# Reading the interface between a nanobody and DsrH

A tyrosine on a strand of the sulfur relay protein DsrH, from Piscirickettsiaceae, offers a binder two things: an aromatic ring to lean against and a backbone to pair with. It lies in a site made of strands, helices and loops, approached here by a nanobody. All structures and binding outcomes below are computed, not measured.

Target: MLFILNKNNCIARMHIENAAKGDIILLIEEAVYAAIENNQPRLASDAKVYALEPDMQARGITAKQCQCDTEYVDYNGFVELVATNNPVRSAF

Starting nanobody: QVQLQESGGGLVQAGGSLRLSCAASGNGFSKYTTGWYRQAPGKEREFVAAIGVLGSTTYADSVKGRFTISRDNAKNTVYLQMNSLKPEDTAVYYCASGFYEYWGQGTQVTVSS

Folding the sequences together gives this model.
């Protein structure tokens, strides 16, 4: 299942941590802050985690700041994730 | 930190072909969108092509149907196959990745008429 998260709060982190193998997490908007390795607890998930590159760039997040387990998609990758993963759930 | 190195440029006659390579040192190439840009003398750098983590591709209108971008994650390398080259394609070609923070030194492509 694809989970699209737009906030970096405790509810969003619960979805990330409880996601099963085979689930996909896509971080957009403010949720992209969850991908930063700046002394925060390591993002732990059995799911594949992606973050939207334009949202990282818009917030001034550099590649050096990012956790190694997350992959980064452009808008075309976002569309591909949505098109190939049903059902989709949005948190918020 | 990722370092990028372009290769494969050179002099070619109009209608010819070249294949550019962008090799990365370090981990991270497969986690980011990688793109090719070019800059002709006296012009601003312009987008040519990009390939995303999931393999989707984007091309500038001026190169669609002539250029093909591809990725080999095992070799940490992205390729730009350039066919049907025109004098207007003459430029220094750069690859970029890592939220477009990492850039190579560039490779010269010259297309003679």
């Amino acid at each position: 299942m694809l989970f699209i998260l737009n906030k970096n709060n405790c509810i969003a982190r619960m979805h990330i941590e409880n996601a099963a193998k085979g689930d996909i997490i896509l971080l957009i908007e403010e949720a992209v802050y969850a991908a930063i390795e700046n002394n925060q607890p390591r993002l732990a998930s059995d799911a594949k985690v992606y973050a939207l590159e334009p949202d990282m760039q818009a917030r001034g997040i550099t590649a050096k700041q990012c956790q190694c387990d997350t992959e980064y998609v452009d808008y075309n990758g976002f569309v591909e994730l949505v098109a190939t993963n049903n059902p989709v759930r949005s948190a918020f | 930190q990722v370092q990028l190195q372009e290769s494969g440029g050179g002099l070619v006659q109009a209608g010819g072909s070249l294949r550019l390579s962008c090799a990365a040192s370090g981990n991270g190439f497969s986690k980011y969108t990688t793109g090719w840009y070019r800059q002709a003398p006296g012009k601003e750098r312009e987008f040519v092509a990009a390939i995303g983590v999931l393999g989707s591709t984007t091309y500038a209108d001026s190169v669609k149907g002539r250029f093909t971008i591809s990725r080999d994650n095992a070799k940490n390398t992205v390729y730009l196959q350039m066919n049907s080259l025109k004098p207007e394609d003459t430029a220094v070609y750069y690859c970029a990745s890592g939220f477009y923070e990492y850039w190579g030194q560039g490779t010269q492509v010259t297309v003679s008429s």

Numbering runs sequentially along each chain, without an antibody scheme. Each candidate is made by editing the template, the best nanobody so far, and is compared with it.

## 1. p.Thr33Ile and p.Gly98Leu

The binder's Thr33, in CDR1, hydrogen-bonds to the target's Glu53 through both side chain and backbone, while Gly98, in CDR3, grazes the target's Ala63. On this prediction, the two edits would make binding much weaker. No reliable pose emerges. Losing a hydroxyl and crowding the glycine position are both plausible causes.

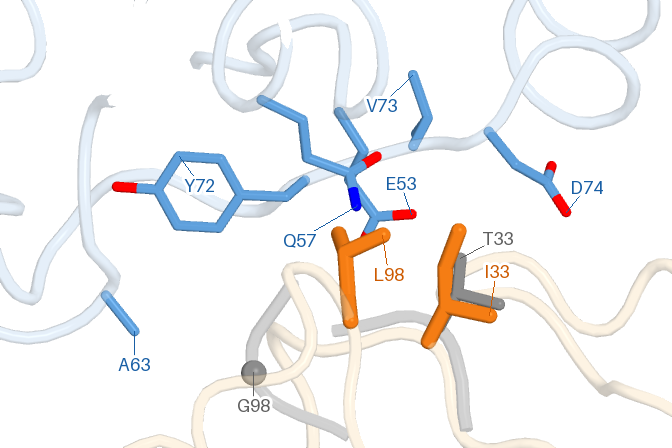
The p.Thr33Ile and p.Gly98Leu variant is laid onto the earlier pose near target Glu53 and Ala63, with old side chains gray, new ones orange and target residues blue. Each close-up shows one of several predicted models, with close polar atoms joined by dashes; only those that persist from model to model count as bonds in the text.

## 2. p.Gly52Arg

Gly52, in the binder's CDR2, only brushes the target's Asp74. The variant's predicted binding falls far short of the template's, and the complex has no dependable pose. Arginine might complement an aspartate in charge, but there is probably too little room for it.

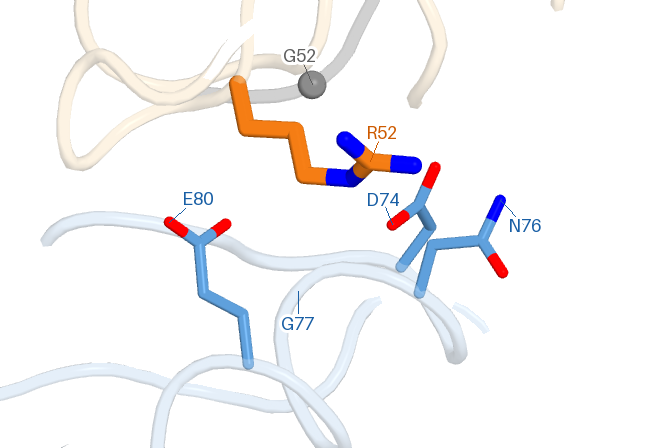
The p.Gly52Arg edit is shown with target Asp74, Asn76, Gly77 and Glu80.

## 3. p.Tyr32Phe and p.Glu101Asp

The binder's Tyr32 rests against the target's Ala63 and Tyr72. Glu101, in CDR3, touches target Thr62 and hydrogen-bonds to the Ala63 backbone. The takeaway for this pair is that predicted binding improves, and the candidate becomes the template. Both new residues keep the old contacts, leaving the gain unexplained. Dropping a hydroxyl may suit the nonpolar patch, or a shorter acid may be easier to hold still.

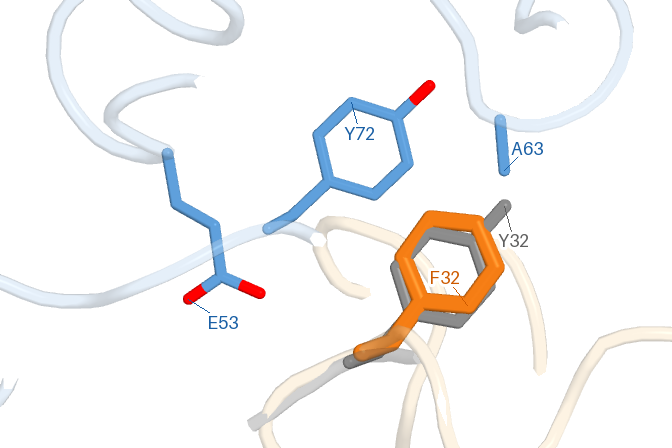
The p.Tyr32Phe edit is shown with target Glu53, Ala63 and Tyr72.

## 4. p.Ser56Gly

The binder's Ser56, in CDR2, skims the target's Asp74, Asn76, Gly77 and Glu80. With glycine, the binder is expected to bind about as strongly as the template, which stays. Only faint contact with the first two remains, suggesting that the serine side chain contributes little.

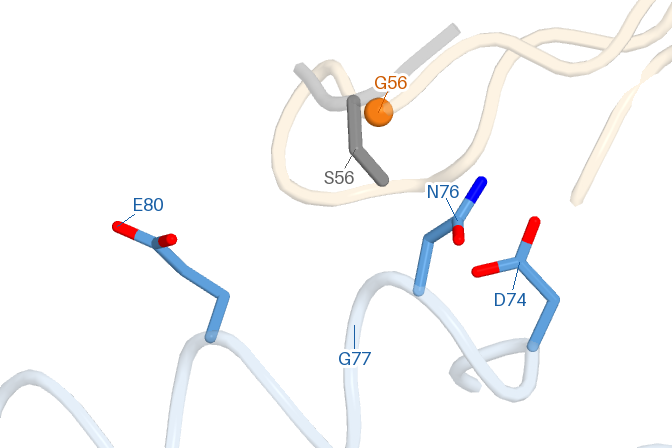
The p.Ser56Gly edit is shown with target Asp74, Asn76, Gly77 and Glu80.

## 5. p.Thr33Arg and p.Phe99Val

The binder's Thr33 holds target Glu53. Phe99, in CDR3, lies among the target's helical Glu53, Met56, Gln57 and Ala63, also reaching Thr62, Cys66 and Tyr72. These edits would make predicted binding far weaker, and no credible pose is found. Arginine may be too long for the threonine's place, and valine too short for the pocket; their effects cannot be separated.

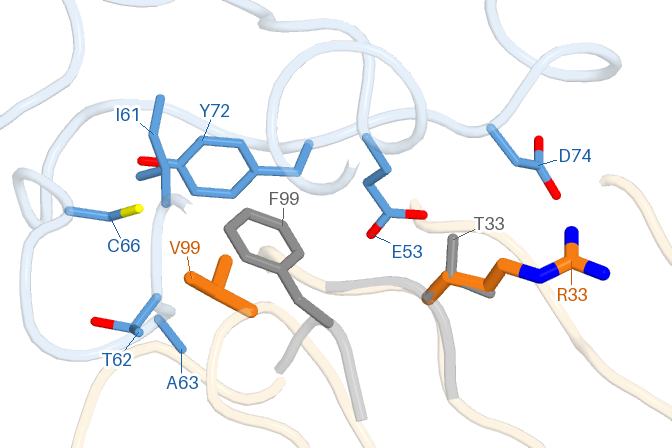
The p.Thr33Arg and p.Phe99Val variant is laid onto the earlier pose near target Glu53, Ala63 and Tyr72.

## 6. p.Gly28Ile and p.Lys31Arg

In CDR1, the binder's Gly28 has no lasting target contact. Lys31 hydrogen-bonds to the backbone of target Gln67, touches Cys68 and Glu71, and pairs backbone to backbone with Tyr72. The variant outperforms the template in predicted binding and replaces it. Arg31 keeps all these contacts except Glu71, and Ile28 stays clear of the target. Arginine may serve backbone carbonyls better, or isoleucine may steady the loop, but neither edit is isolated.

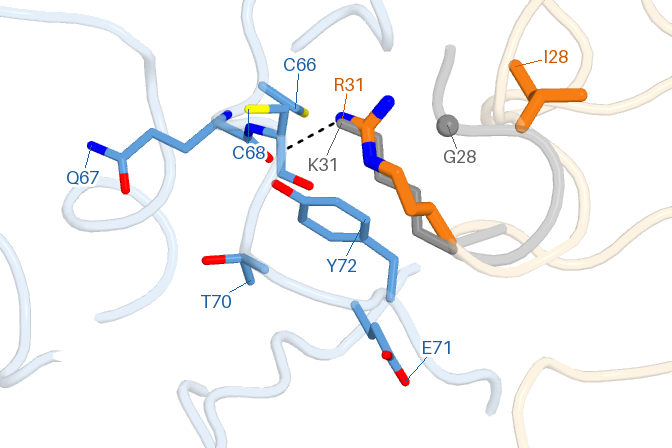
The p.Gly28Ile and p.Lys31Arg edits are shown with target Gln67, Cys68, Glu71 and Tyr72.

## 7. p.Arg31Trp

The binder's Arg31 contacts target Cys68 and bonds to the backbones of Gln67 and Tyr72. Here, modelled binding deteriorates sharply. Tryptophan retains the Cys68 contact and Tyr72 pairing but loses the bond to Gln67. This target loop seems to prefer a long, flexible hydrogen-bond donor to a rigid ring.

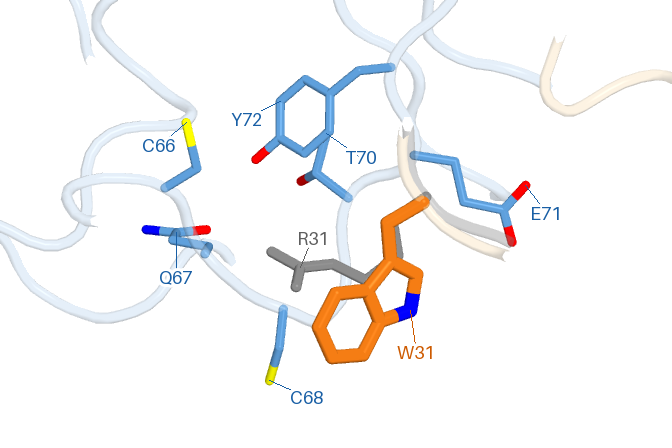
The p.Arg31Trp edit is shown with target Gln67, Cys68 and Tyr72.

## 8. p.Phe99Tyr

The binder's Phe99 spans the target pocket from Glu53 to Tyr72, and its backbone hydrogen-bonds to Gln57. With tyrosine, the binder is predicted to bind more weakly than the template. The ring touches only target Glu53, Met56 and Gln57, and the backbone bond disappears. The added hydroxyl probably fits poorly in this largely nonpolar space.

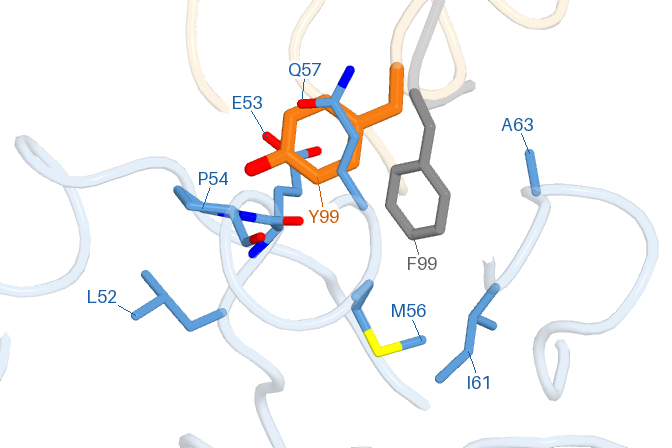
The p.Phe99Tyr edit is shown with target Glu53, Met56, Gln57 and Ile61.

## 9. p.Arg31Lys and p.Phe99Pro

The binder's Arg31 and Phe99 hydrogen-bond to the target's Gln67 and Gln57, respectively, and Phe99 fills the pocket. On this prediction, the pair would weaken binding greatly. No trustworthy pose results. Earlier templates accommodate Lys31, so suspicion falls on proline, which constrains the loop and lacks a backbone NH, although it is not tested alone.

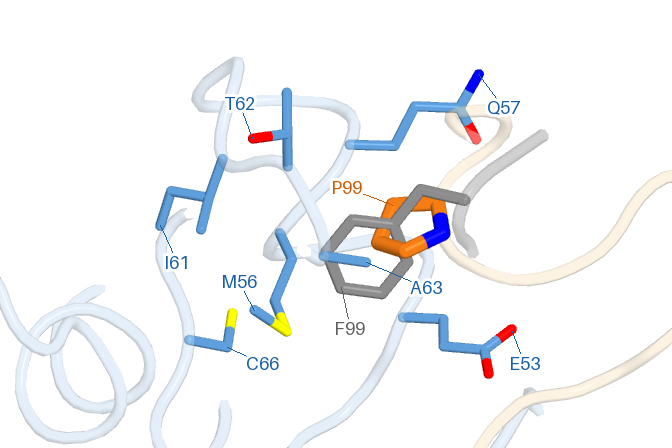
The p.Phe99Pro edit is shown with target Glu53, Met56, Gln57 and Ile61.

## 10. p.Thr57Ser

Thr57, in the binder's CDR2, makes no sustained contact with the target. The variant's computed binding parallels that of the template, which is retained. Serine makes no steady contact either. Nearby, binder Ser56 gains a hydrogen bond to target Glu80 while binder Thr58 loses one to target Asn76, perhaps an even trade.

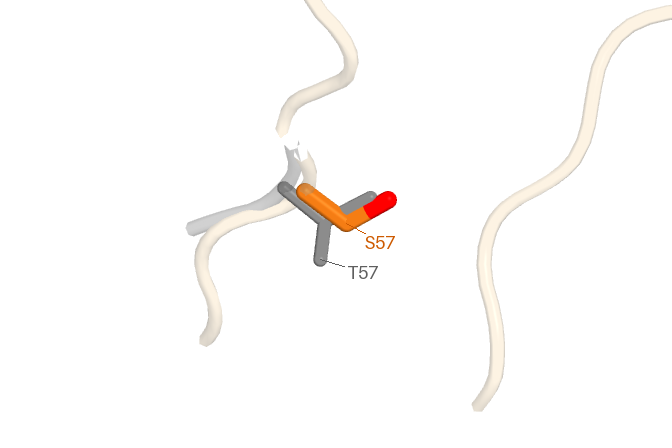
The p.Thr57Ser edit is shown, with no target residue close enough to draw.

## 11. p.Phe32Trp

The binder's Phe32 sits against target Ala63 and Tyr72. The takeaway for tryptophan is that predicted binding declines. The larger ring keeps both partners, but binder Phe99 loses its backbone bond to target Gln57. Extra bulk in CDR1 may nudge CDR3 out of position.

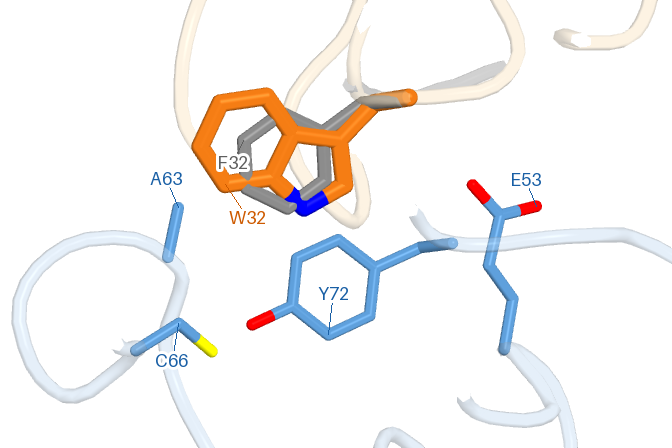
The p.Phe32Trp edit is shown with target Ala63, Cys66 and Tyr72.

## 12. p.Leu54Ile

The binder's Leu54, in CDR2, nestles between the target's strand residues Tyr50 and Val73 and helical Gly77, Glu80 and Leu81. This candidate is expected to bind about as strongly as the template, which stands. Isoleucine meets the same residues, and binder Ser56 now touches target Asn76. The patch apparently accepts either branching pattern.

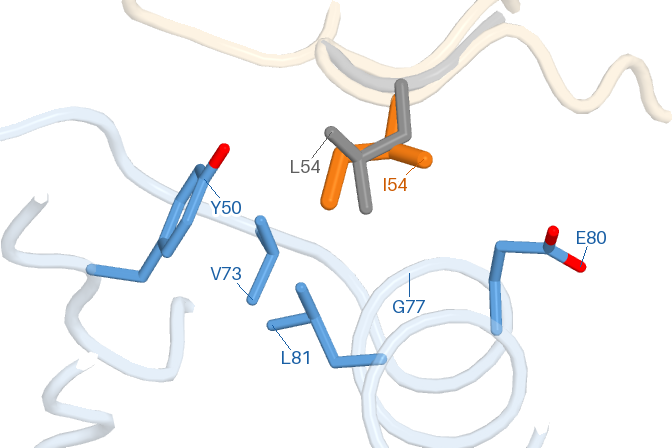
The p.Leu54Ile edit is shown with target Tyr50, Val73, Gly77, Glu80 and Leu81.

## 13. p.Asp101His and p.Tyr102Asp

In CDR3, the binder's Asp101 touches target Thr62 and bonds to the Ala63 backbone, while Tyr102 leans on Ala63. These edits would leave predicted binding much weaker. His101 bonds to target Gln57 instead, Asp102 has no stable partner, and binder Phe99 loses both its bond to Gln57 and its contact with target Tyr72. Together, the edits appear to unseat CDR3.

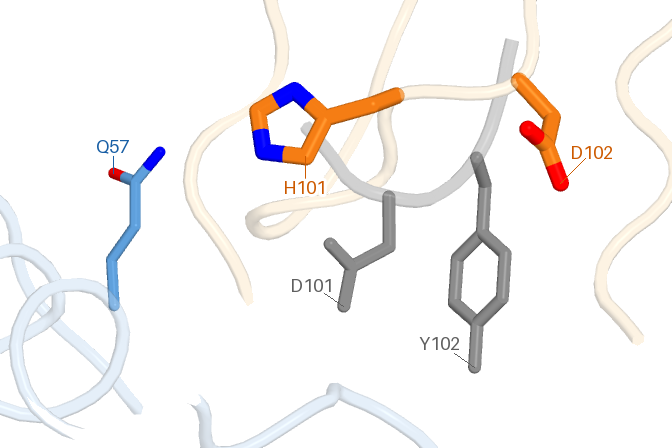
The p.Asp101His and p.Tyr102Asp edits are shown with target Gln57, the old binder laid onto the new pose.

## 14. p.Phe32Tyr and p.Phe99Ser

The binder's Phe32 meets target Ala63 and Tyr72, and Phe99 occupies the adjoining pocket. In modelled binding, the variant underperforms the template by a wide margin. Tyr32 keeps both contacts, but Ser99 touches only target Gln57. An emptied pocket is the likelier cause, though restoring the tyrosine may contribute.

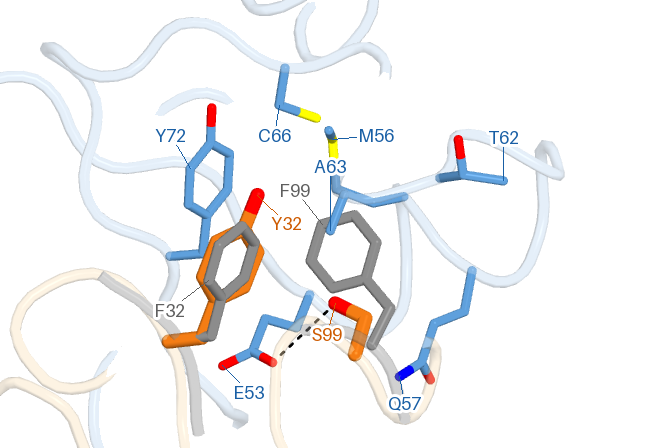
The p.Phe32Tyr and p.Phe99Ser edits are shown with target Met56, Gln57, Ala63 and Tyr72.

## 15. p.Phe99Leu

The binder's Phe99 touches target Glu53, Met56, Gln57, Ile61 and Thr62, extending to Ala63, Cys66 and Tyr72. Here, predicted binding improves, and the candidate becomes the template. Leucine gives up those last three contacts but keeps the rest, including the backbone bond to Gln57. Meanwhile, binder Arg31 gains a hydrogen bond to the backbone of target Cys66, and binder Phe32 now touches that residue. Leucine seems to fill enough of the pocket while letting CDR1 settle closer.

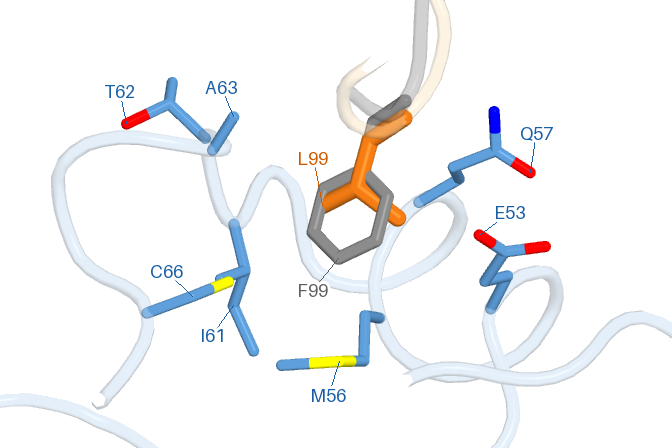
The p.Phe99Leu edit is shown with target Met56, Gln57, Ile61 and Cys66.

## 16. p.Thr33Ser and p.Leu99Phe

The binder's Thr33 bonds to target Glu53, and Leu99 sits in the pocket beside it. This binder is predicted to bind more weakly than the template. Serine preserves the Glu53 bonds. Phenylalanine regains its wider reach but lacks the backbone bond to target Gln57, and binder Arg31 and Phe32 lose target Cys66. Reversing the previous edit could explain the decline, so serine's own effect remains uncertain.

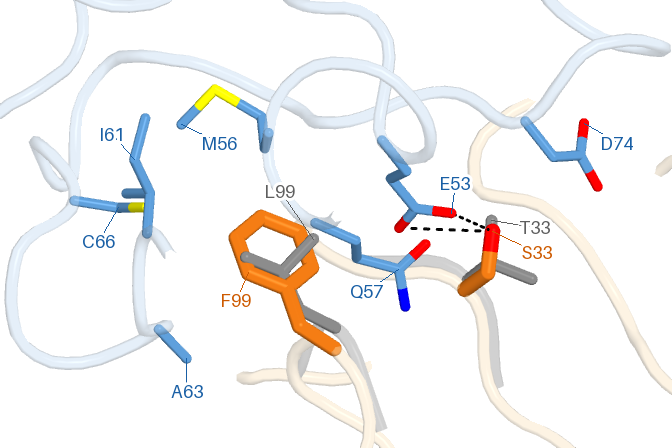
The p.Thr33Ser and p.Leu99Phe edits are shown with target Glu53, Gln57 and Cys66.

## What the target favors

The best design is candidate 15, carrying p.Gly28Ile, p.Lys31Arg, p.Tyr32Phe, p.Phe99Leu and p.Glu101Asp. Its interface is modelled with confidence, and its predicted binding is far stronger than the starting nanobody's.

Final nanobody: QVQLQESGGGLVQAGGSLRLSCAASGNIFSRFTTGWYRQAPGKEREFVAAIGVLGSTTYADSVKGRFTISRDNAKNTVYLQMNSLKPEDTAVYYCASGLYDYWGQGTQVTVSS

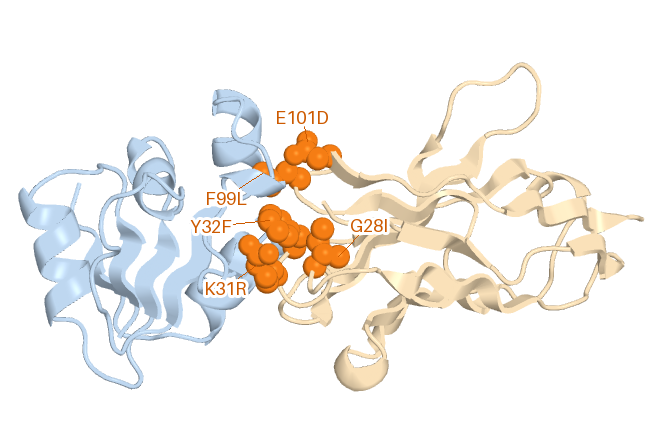
The final complex shows the target in pale blue and the binder in pale orange, with side chains that differ from the start as orange spheres.

In the binder's CDR1, the predictions favor a flexible donor such as Arg31 for the backbone of target Cys66 and Gln67, a modest ring such as Phe32 against target Ala63 and Tyr72, and a small hydroxyl-bearing Thr33 for target Glu53. In CDR2, they favor leucine or isoleucine at 54, while the small edits at 56 and 57 matter little. In CDR3, they favor a medium-sized nonpolar Leu99, with Asp101 and Tyr102 retained beside target Ala63.

They disfavor tryptophan at binder positions 31 and 32, arginine at 52 and tyrosine at 99. On the less certain evidence of paired edits, they also disfavor enlarging 33 or 98, placing valine, proline or serine at 99, and introducing histidine and aspartate at 101 and 102.